# Side-chain changes in a minibinder directed at DinB

The target was the damage-inducible protein DinB of the Bacteroidota/Chlorobiota group, possibly a single domain of it: MDQQRAHYRELFQFDLWSNRQLIKLFEREPSFEHRTACMAFVSHILTVQQIWFHKLIGDAMASELDPWAEYSVEELKLKAKNLHALWLDVIDDEESSLDMECFMSKPDGSSMQMPLWRILHHLIVHGQHHRAQVSQFLMKSGMTHSIADRPLPSDAQMTFTWNS

The starting design was an 81-residue minibinder: MEKVEELLEKMQRLREEIESGDADPEEIARKLAEIVDIVDDEEKLQELLGGIDDPDVARSVKMRIRFRARYLVRLFKRFVA

Predicted complex (target, then binder):
């Protein structure tokens, strides 16, 4: 695996870990102020990953999915796992180049193209953007969170503490 | 190009059959095996792509076919689990 693929693999491992930390919080805490909004942002992160995957493979589901559909904790667990596996298949595919142009259709029937790495990059930036929104809603709910000393996927921990 | 489009449509229909939940697993397995046999055979795949003049488009279509096949395999594994 070349260096660029190794970096995207690590970024998507972080994406999975961070989404799972929030999903575990939602499972553990069934009720708190703004919980619905927090869950909607995590649902949106995963659904946008799903939409882009179906755009990449030219599948009609890309236009059928609601980017703001609501999902249960159990559905989010399954989506996070399945989407991670799908995107790792893309990242780990040595027969394609990350610089390869991907030709895709927009909902209005027009076409777009971009290199594969730009799709991967967008998904990472998009996910982090919305997790920052979740962080703000958690603070509004009277909760703080922190990442432990080692923010690597295998060693990283995120804690959630109610403010007194 | 028509043969590639036929394969892509076949893959789309198979995805819909798996997601419907109504299909016979043995019938799905047979259809998936036919698709995988094509996708894993480089000569057959190049023959399908040979009608595409633009090499950048051909590479993109090849990628689409390969990722669709992997996606279908993953869906089928979940369907029969």
């Amino acid at each position: 695996m070349d260096q660029q693929r190794a970096h995207y693999r690590e970024l998507f491992q972080f994406d999975l870990w961070s989404n799972r930390q929030l999903i575990k919080l939602f499972e553990r805490e069934p009720s708190f102020e703004h919980r619905t909004a927090c869950m909607a942002f995590v649902s949106h992160i995963l659904t946008v990953q799903q939409i882009w995957f179906h755009k990449l493979i030219g599948d009609a589901m890309a236009s059928e999915l609601d980017p703001w559909a609501e999902y249960s904790v159990e559905e989010l667990k399954l989506k996070a796992k399945n989407l991670h596996a799908l995107w790792l298949d893309v990242i780990d595919d040595e027969e394609s180049s990350l610089d390869m142009e991907c030709f895709m259709s927009k909902p209005d029937g027009s076409s777009m193209q971009m290199p594969l790495w730009r799709i991967l990059h967008h998904l990472i930036v998009h996910g982090q953007h919305h997790r920052a929104q979740v962080s703000q809603f958690l603070m509004k709910s009277g909760m703080t969170h922190s990442i432990a000393d080692r923010p690597l996927p295998s060693d990283a921990q995120m804690t959630f503490t109610w403010n007194s | 190009m028509e043969k590639v489009e036929e394969l892509l449509e076949k893959m789309q229909r198979l995805r819909e059959e798996i997601e419907s939940g109504d299909a016979d697993p043995e019938e799905i397995a047979r259809k998936l095996a036919e698709i995988v046999d094509i996708v894993d055979d480089e000569e057959k795949l190049q023959e399908l792509l040979g009608g595409i003049d633009d090499p950048d488009v051909a590479r993109s279509v090849k990628m689409r076919i390969r990722f669709r096949a992997r996606y279908l395999v993953r869906l089928f594994k979940r369907f029969v689990a």

The site on the target comprised helical residues (including F53, L56, I57, D89 and V90), loop residues (including D59, D93, E95 and M100) and a strand running from E101 to F103. The binder faced it mainly with helix 4, with a smaller contribution from helix 1. All structures and binding effects described here were computed, not measured. Each variant was compared with the baseline, the best design up to that point.

## The acidic surface and adjoining helices

When R66E was introduced into the starting design, predicted binding declined sharply. R66, in binder helix 4, had formed salt bridges with target D93 and E95 and rested against E95. With glutamate there, the binder could not be placed reliably on the target, plausibly because an acid now faced an acidic loop.

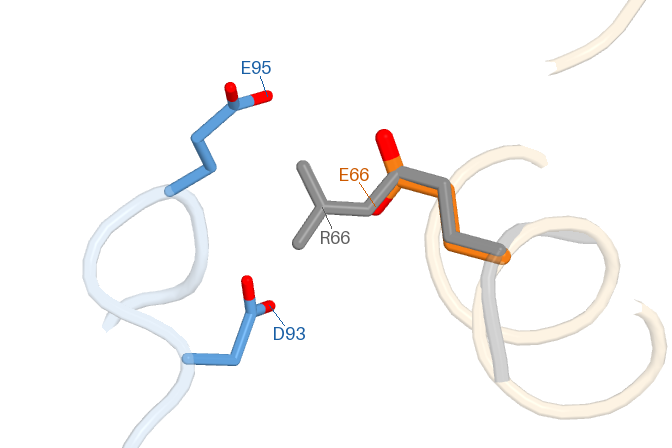
R66E beside target D93 and E95, with the variant overlaid on the earlier design's pose (old side chain gray, new side chain orange, target residues blue). Each close-up shows one of several predicted models, with close polar atoms joined by dashes; the discussion ignores those that don't recur across predictions.

R74E made predicted binding much weaker. Two turns along the helix, R74 had lain against target A85 and paired with D89, whereas the glutamate made no stable contact. Binder R70 switched from the backbone of D89 to its side chain, which apparently did not compensate for placing a negative charge nearby.

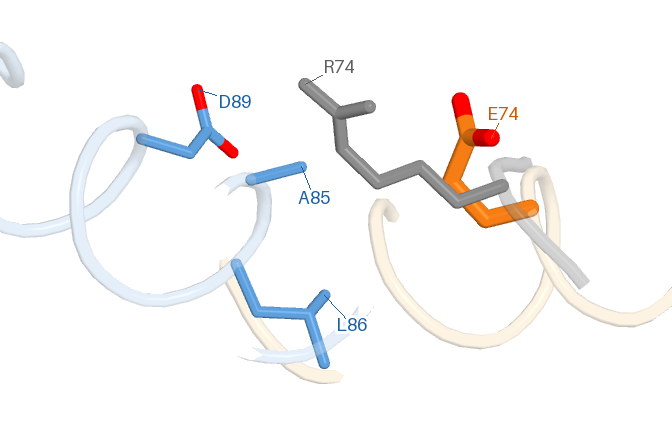
R74E with target A85, L86 and D89.

For F67K, the predicted binding outlook was strongly negative. Binder F67 had packed against target L56, V90 and D93. Lysine kept V90 and formed a salt bridge with D93, but lost L56. The new ion pair probably could not repay the cost of putting a charge on a partly hydrophobic surface.

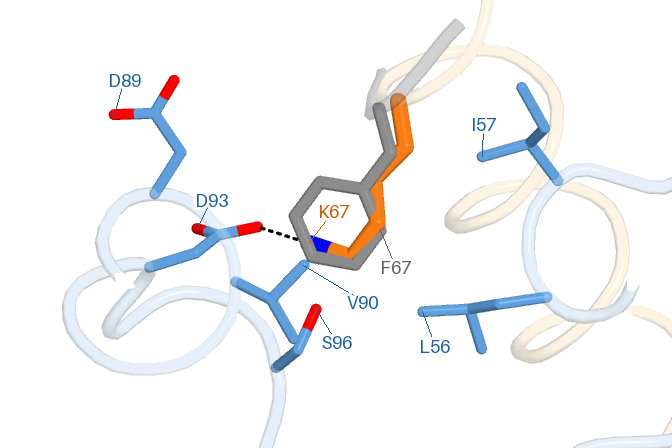
F67K with target L56, I57, D89, V90, D93 and S96.

Benchmarked against the baseline, the Y71A variant ranked lower for predicted binding. The binder's tyrosine had spanned target F53, H54, I57 and L86, of which alanine reached only F53. A methyl group was presumably too small to cover this largely nonpolar patch.

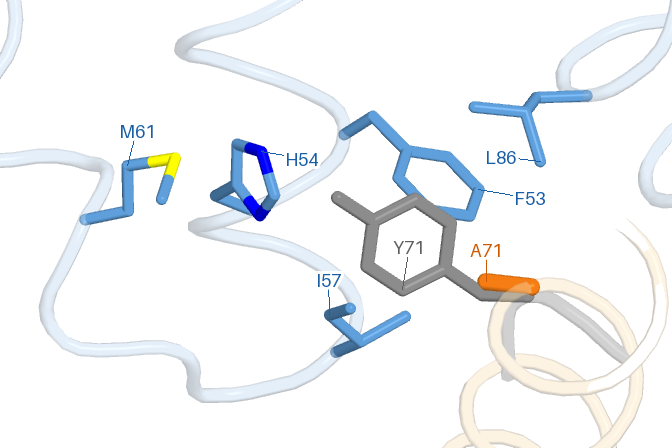
Y71A with target F53, H54, I57, M61 and L86.

## The edge at D89 and D93

With R70A, modelled binding held steady. Binder R70 had formed a salt bridge with target D93 and a hydrogen bond to the backbone of D89, while alanine only grazed D89. Exposed polar interactions compete with water and may contribute little overall, although a new hydrogen bond from binder Q12 to the backbone of target A60 could also have offset the loss.

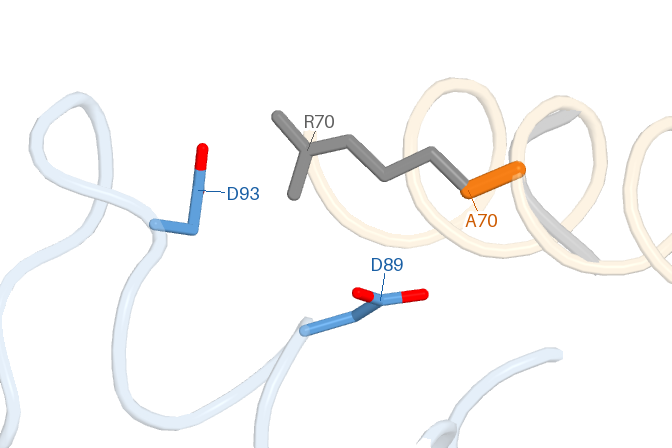
R70A with target D89 and D93.

R70W made computed binding weaker. Tryptophan lay against target D89 and D93 without the arginine's polar bonds. Since alanine had lacked those too, the likelier cause was a bulky ring shielding the carboxylates from water.

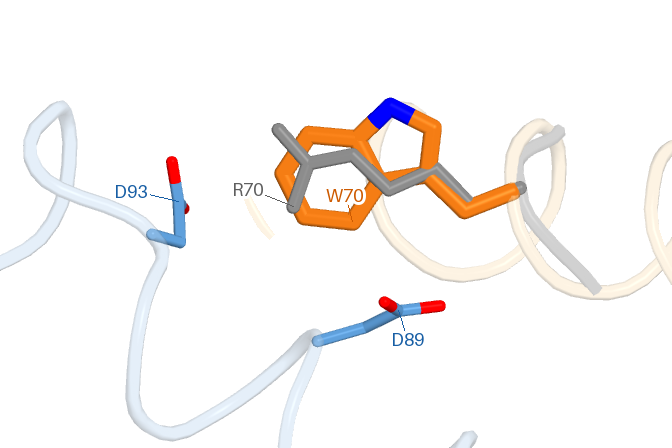
R70W with target D89 and D93.

## Helix 1 and the strand contact

The predicted outlook for V4A was neutral. Neither valine nor alanine at this position in binder helix 1 made lasting contact with the target, consistent with the lack of effect.

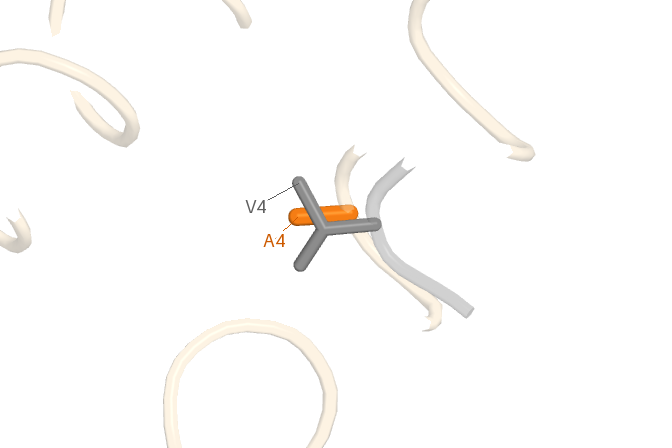
V4A, with no target residue near enough to be drawn.

The V57I variant ranked about equally with the baseline for predicted binding. Near the start of binder helix 4, both side chains packed against target F103, and the extra carbon found no new partner. The starting design therefore remained the baseline.

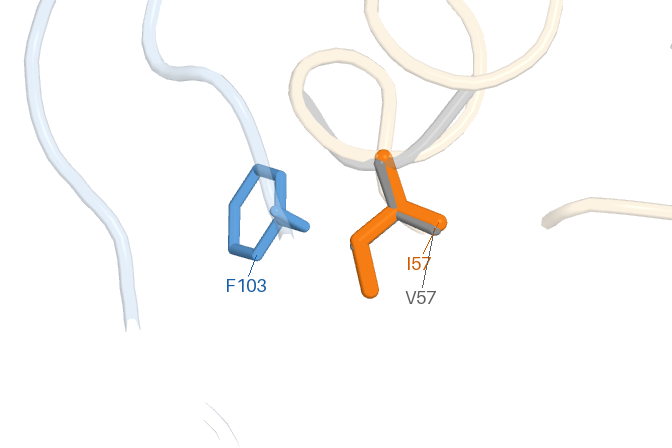
V57I with target F103.

## The nonpolar surface around L56 and V90

When M63F was introduced, predicted binding improved, and this variant became the baseline. The binder's methionine had touched target L56, M100 and C102. Phenylalanine gave up C102 but kept the others and added V90 and S96, suggesting that a broad, rigid ring filled this mostly nonpolar recess better. Binder K62 also gained a salt bridge with target E95, while R68 and R70 lost hydrogen bonds to the target backbone at I57 and D89, respectively.

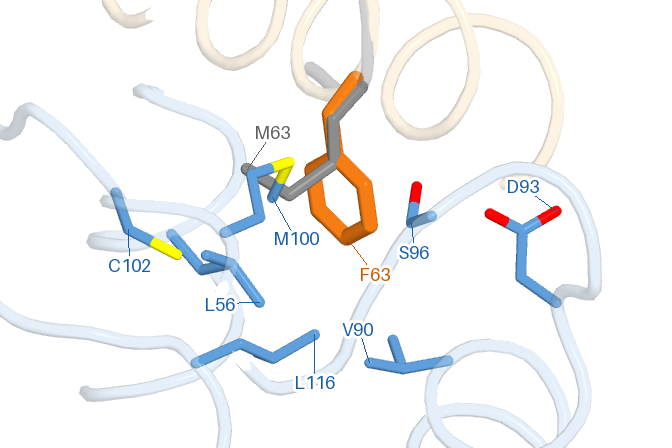
M63F with target L56, V90, D93, S96, M100, C102 and L116.

F67L made little difference to expected binding and was not retained. In the new baseline, binder F67 lay against target D89, V90 and D93, whereas leucine contacted L56, I57 and V90. Nearby, binder F63 exchanged V90 for D93 and L116, and K62 lost its salt bridge. Taken with the earlier lysine result, this suggested that position 67 needed hydrophobicity but not necessarily a ring.

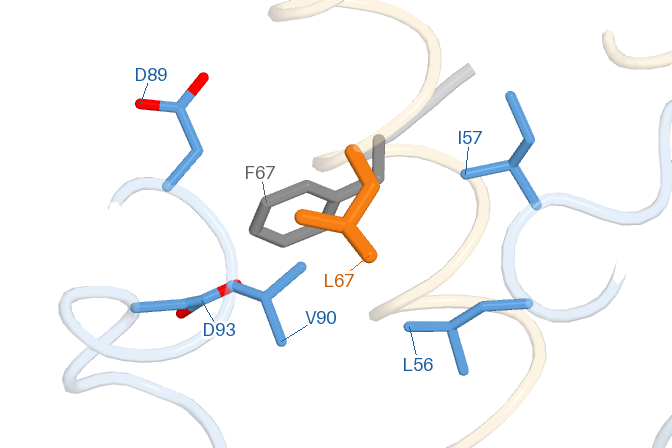
F67L with target L56, I57, D89, V90 and D93.

## The strand and its neighbouring loops

For D56Q, the modelled binding outlook was neutral. Aspartate and glutamine at this binder position both rested on target F103, so the contact did not appear to depend on charge.

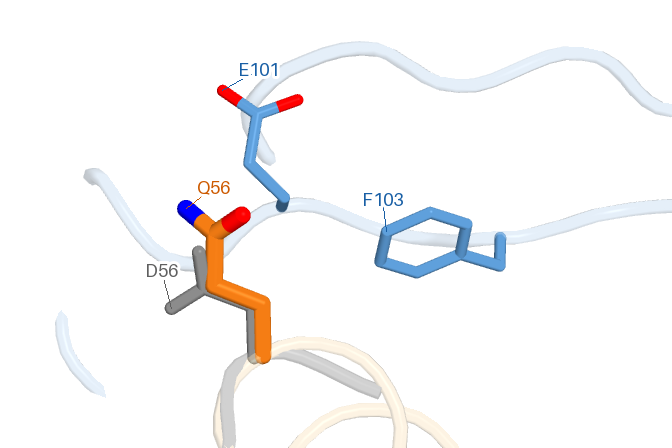
D56Q with target E101 and F103.

Against the baseline, the S60K variant ranked lower for predicted binding. Binder S60 had packed on target F103 and hydrogen-bonded to its backbone. Lysine touched E101 instead, without forming a salt bridge, and binder D56 and V57 both lost F103. The longer side chain probably pushed this end of the helix away from the strand.

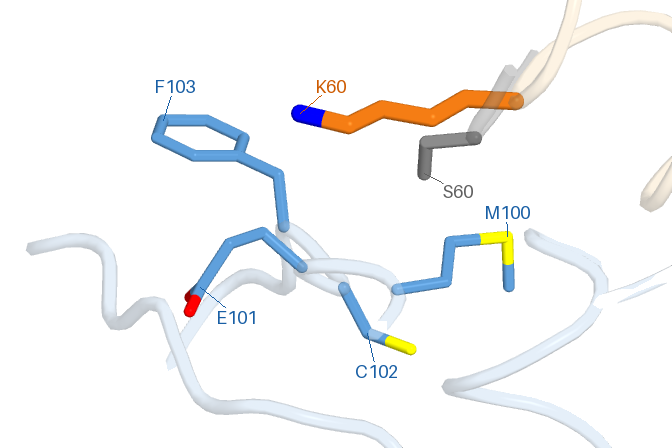
S60K with target M100, E101, C102 and F103.

On introducing K62R, computed binding held steady. The binder's arginine preserved the lysine's salt bridge with target E95, as expected of another long, basic side chain.

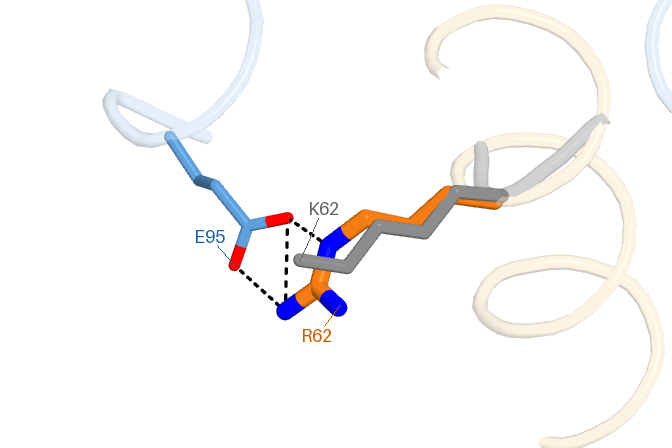
K62R with target E95.

R64A left predicted binding essentially unchanged. Binder R64 had lain along target I57 and G58 and hydrogen-bonded to the backbone of F103. Alanine kept only I57, while binder F63 gained contact with target L116. Either the arginine contributed little or the repacking made up for its removal.

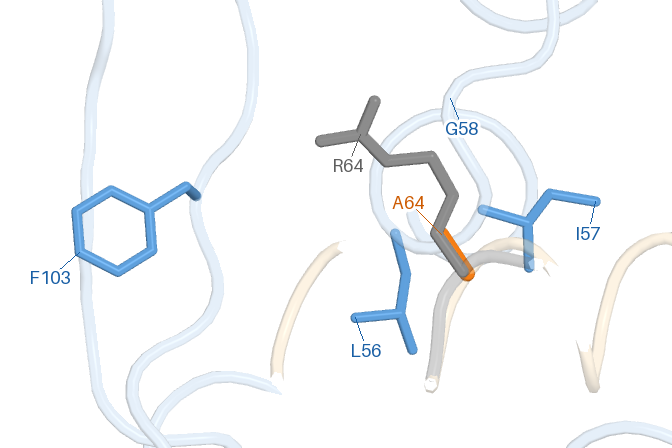
R64A with target L56, I57, G58 and F103.

The predicted outlook for K62T was negative. The binder's short, uncharged threonine lost the salt bridge to target E95 and made no steady contact in its place. That loss may not have been the whole cause, since F67L had broken the same bridge without penalty. Threonine's lower helix propensity could also have contributed.

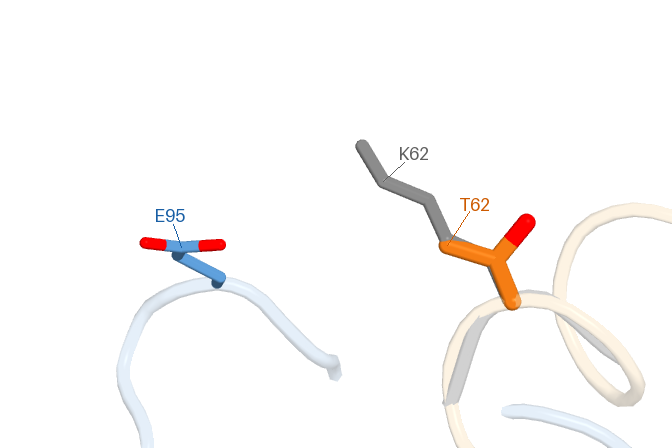
K62T with target E95.

## The central contacts of helix 4 and the flanking loops

Compared with the baseline, which still carried M63F alone, the F63Y variant ranked far lower for predicted binding. The binder's tyrosine kept target S96 and M100 but lost L56 and V90, and the salt bridge from binder K62 to E95 disappeared. The added hydroxyl was probably too polar or too bulky for the recess and displaced the ring.

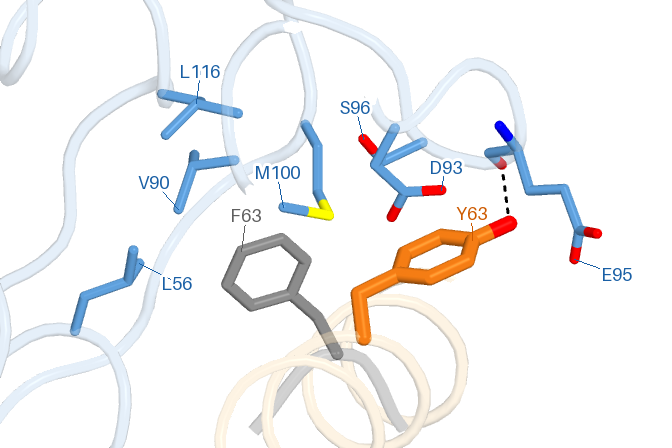
F63Y with target L56, V90, D93, E95, S96, M100 and L116.

When R68F was introduced, modelled binding improved, and the mutation was carried forward with M63F. Binder R68 had packed on target I57 and hydrogen-bonded to the backbone of G58. Phenylalanine gave up that bond and lay against I57 and D59, perhaps covering the isoleucine more effectively than a flexible, charged chain. Binder Q12 also gained a hydrogen bond to D59 and F63 reached L116, so part of the benefit may have been indirect.

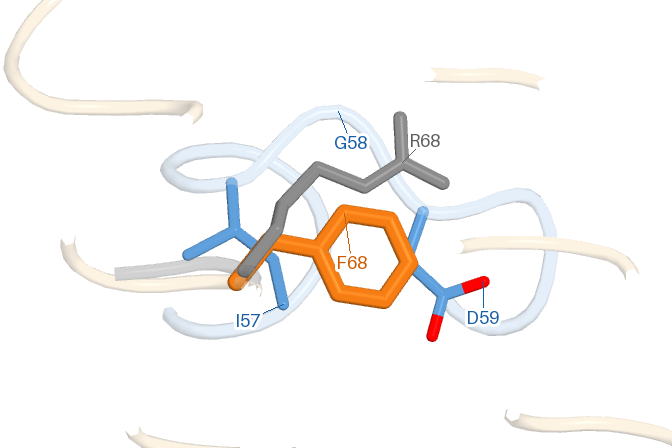
R68F with target I57, G58 and D59.

R59E made no appreciable difference to predicted binding and was not kept. Both side chains at this binder position rested on target M100, although binder R66 lost a hydrogen bond to S96. Unlike the reversals at 66 and 74, this one removed no salt bridge, which may explain why it was tolerated.

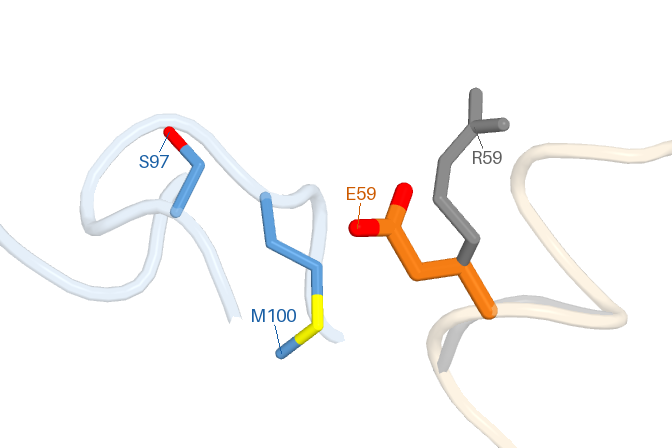
R59E with target S97 and M100.

## What the predictions favored

The best design combined M63F and R68F. It ranked far above the starting design for predicted binding, and its interface was modelled with confidence.

Its sequence was: MEKVEELLEKMQRLREEIESGDADPEEIARKLAEIVDIVDDEEKLQELLGGIDDPDVARSVKFRIRFFARYLVRLFKRFVA

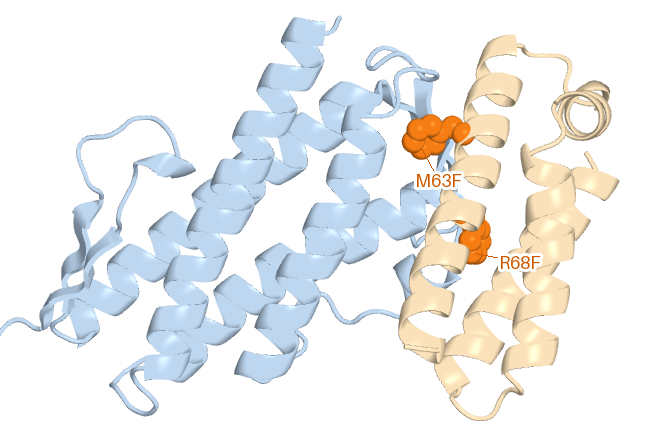
The final complex, with the target in pale blue, the binder in pale orange and the side chains that differ from the start as orange spheres.

The predictions favored a hydrophobic core on binder helix 4. This meant phenylalanine at 63 against target L56, V90, M100 and L116, phenylalanine or leucine at 67 against V90, phenylalanine at 68 over I57, and a large side chain such as tyrosine at 71 across F53, H54, I57 and L86.

Around that core, they favored basic residues facing the target's acids: lysine or arginine at 62 for E95, arginine at 66 for D93 and E95, and arginine at 74 near A85 and D89. A small serine suited position 60, against the backbone of F103. Binder positions 4, 56, 57, 59 and 64 tolerated the mutations tried, and position 70 accepted alanine.

The changes the predictions disfavored most were glutamate at 66 or 74, lysine at 67 and tyrosine at 63. Smaller but clear penalties came with lysine at 60, threonine at 62, tryptophan at 70 and alanine at 71.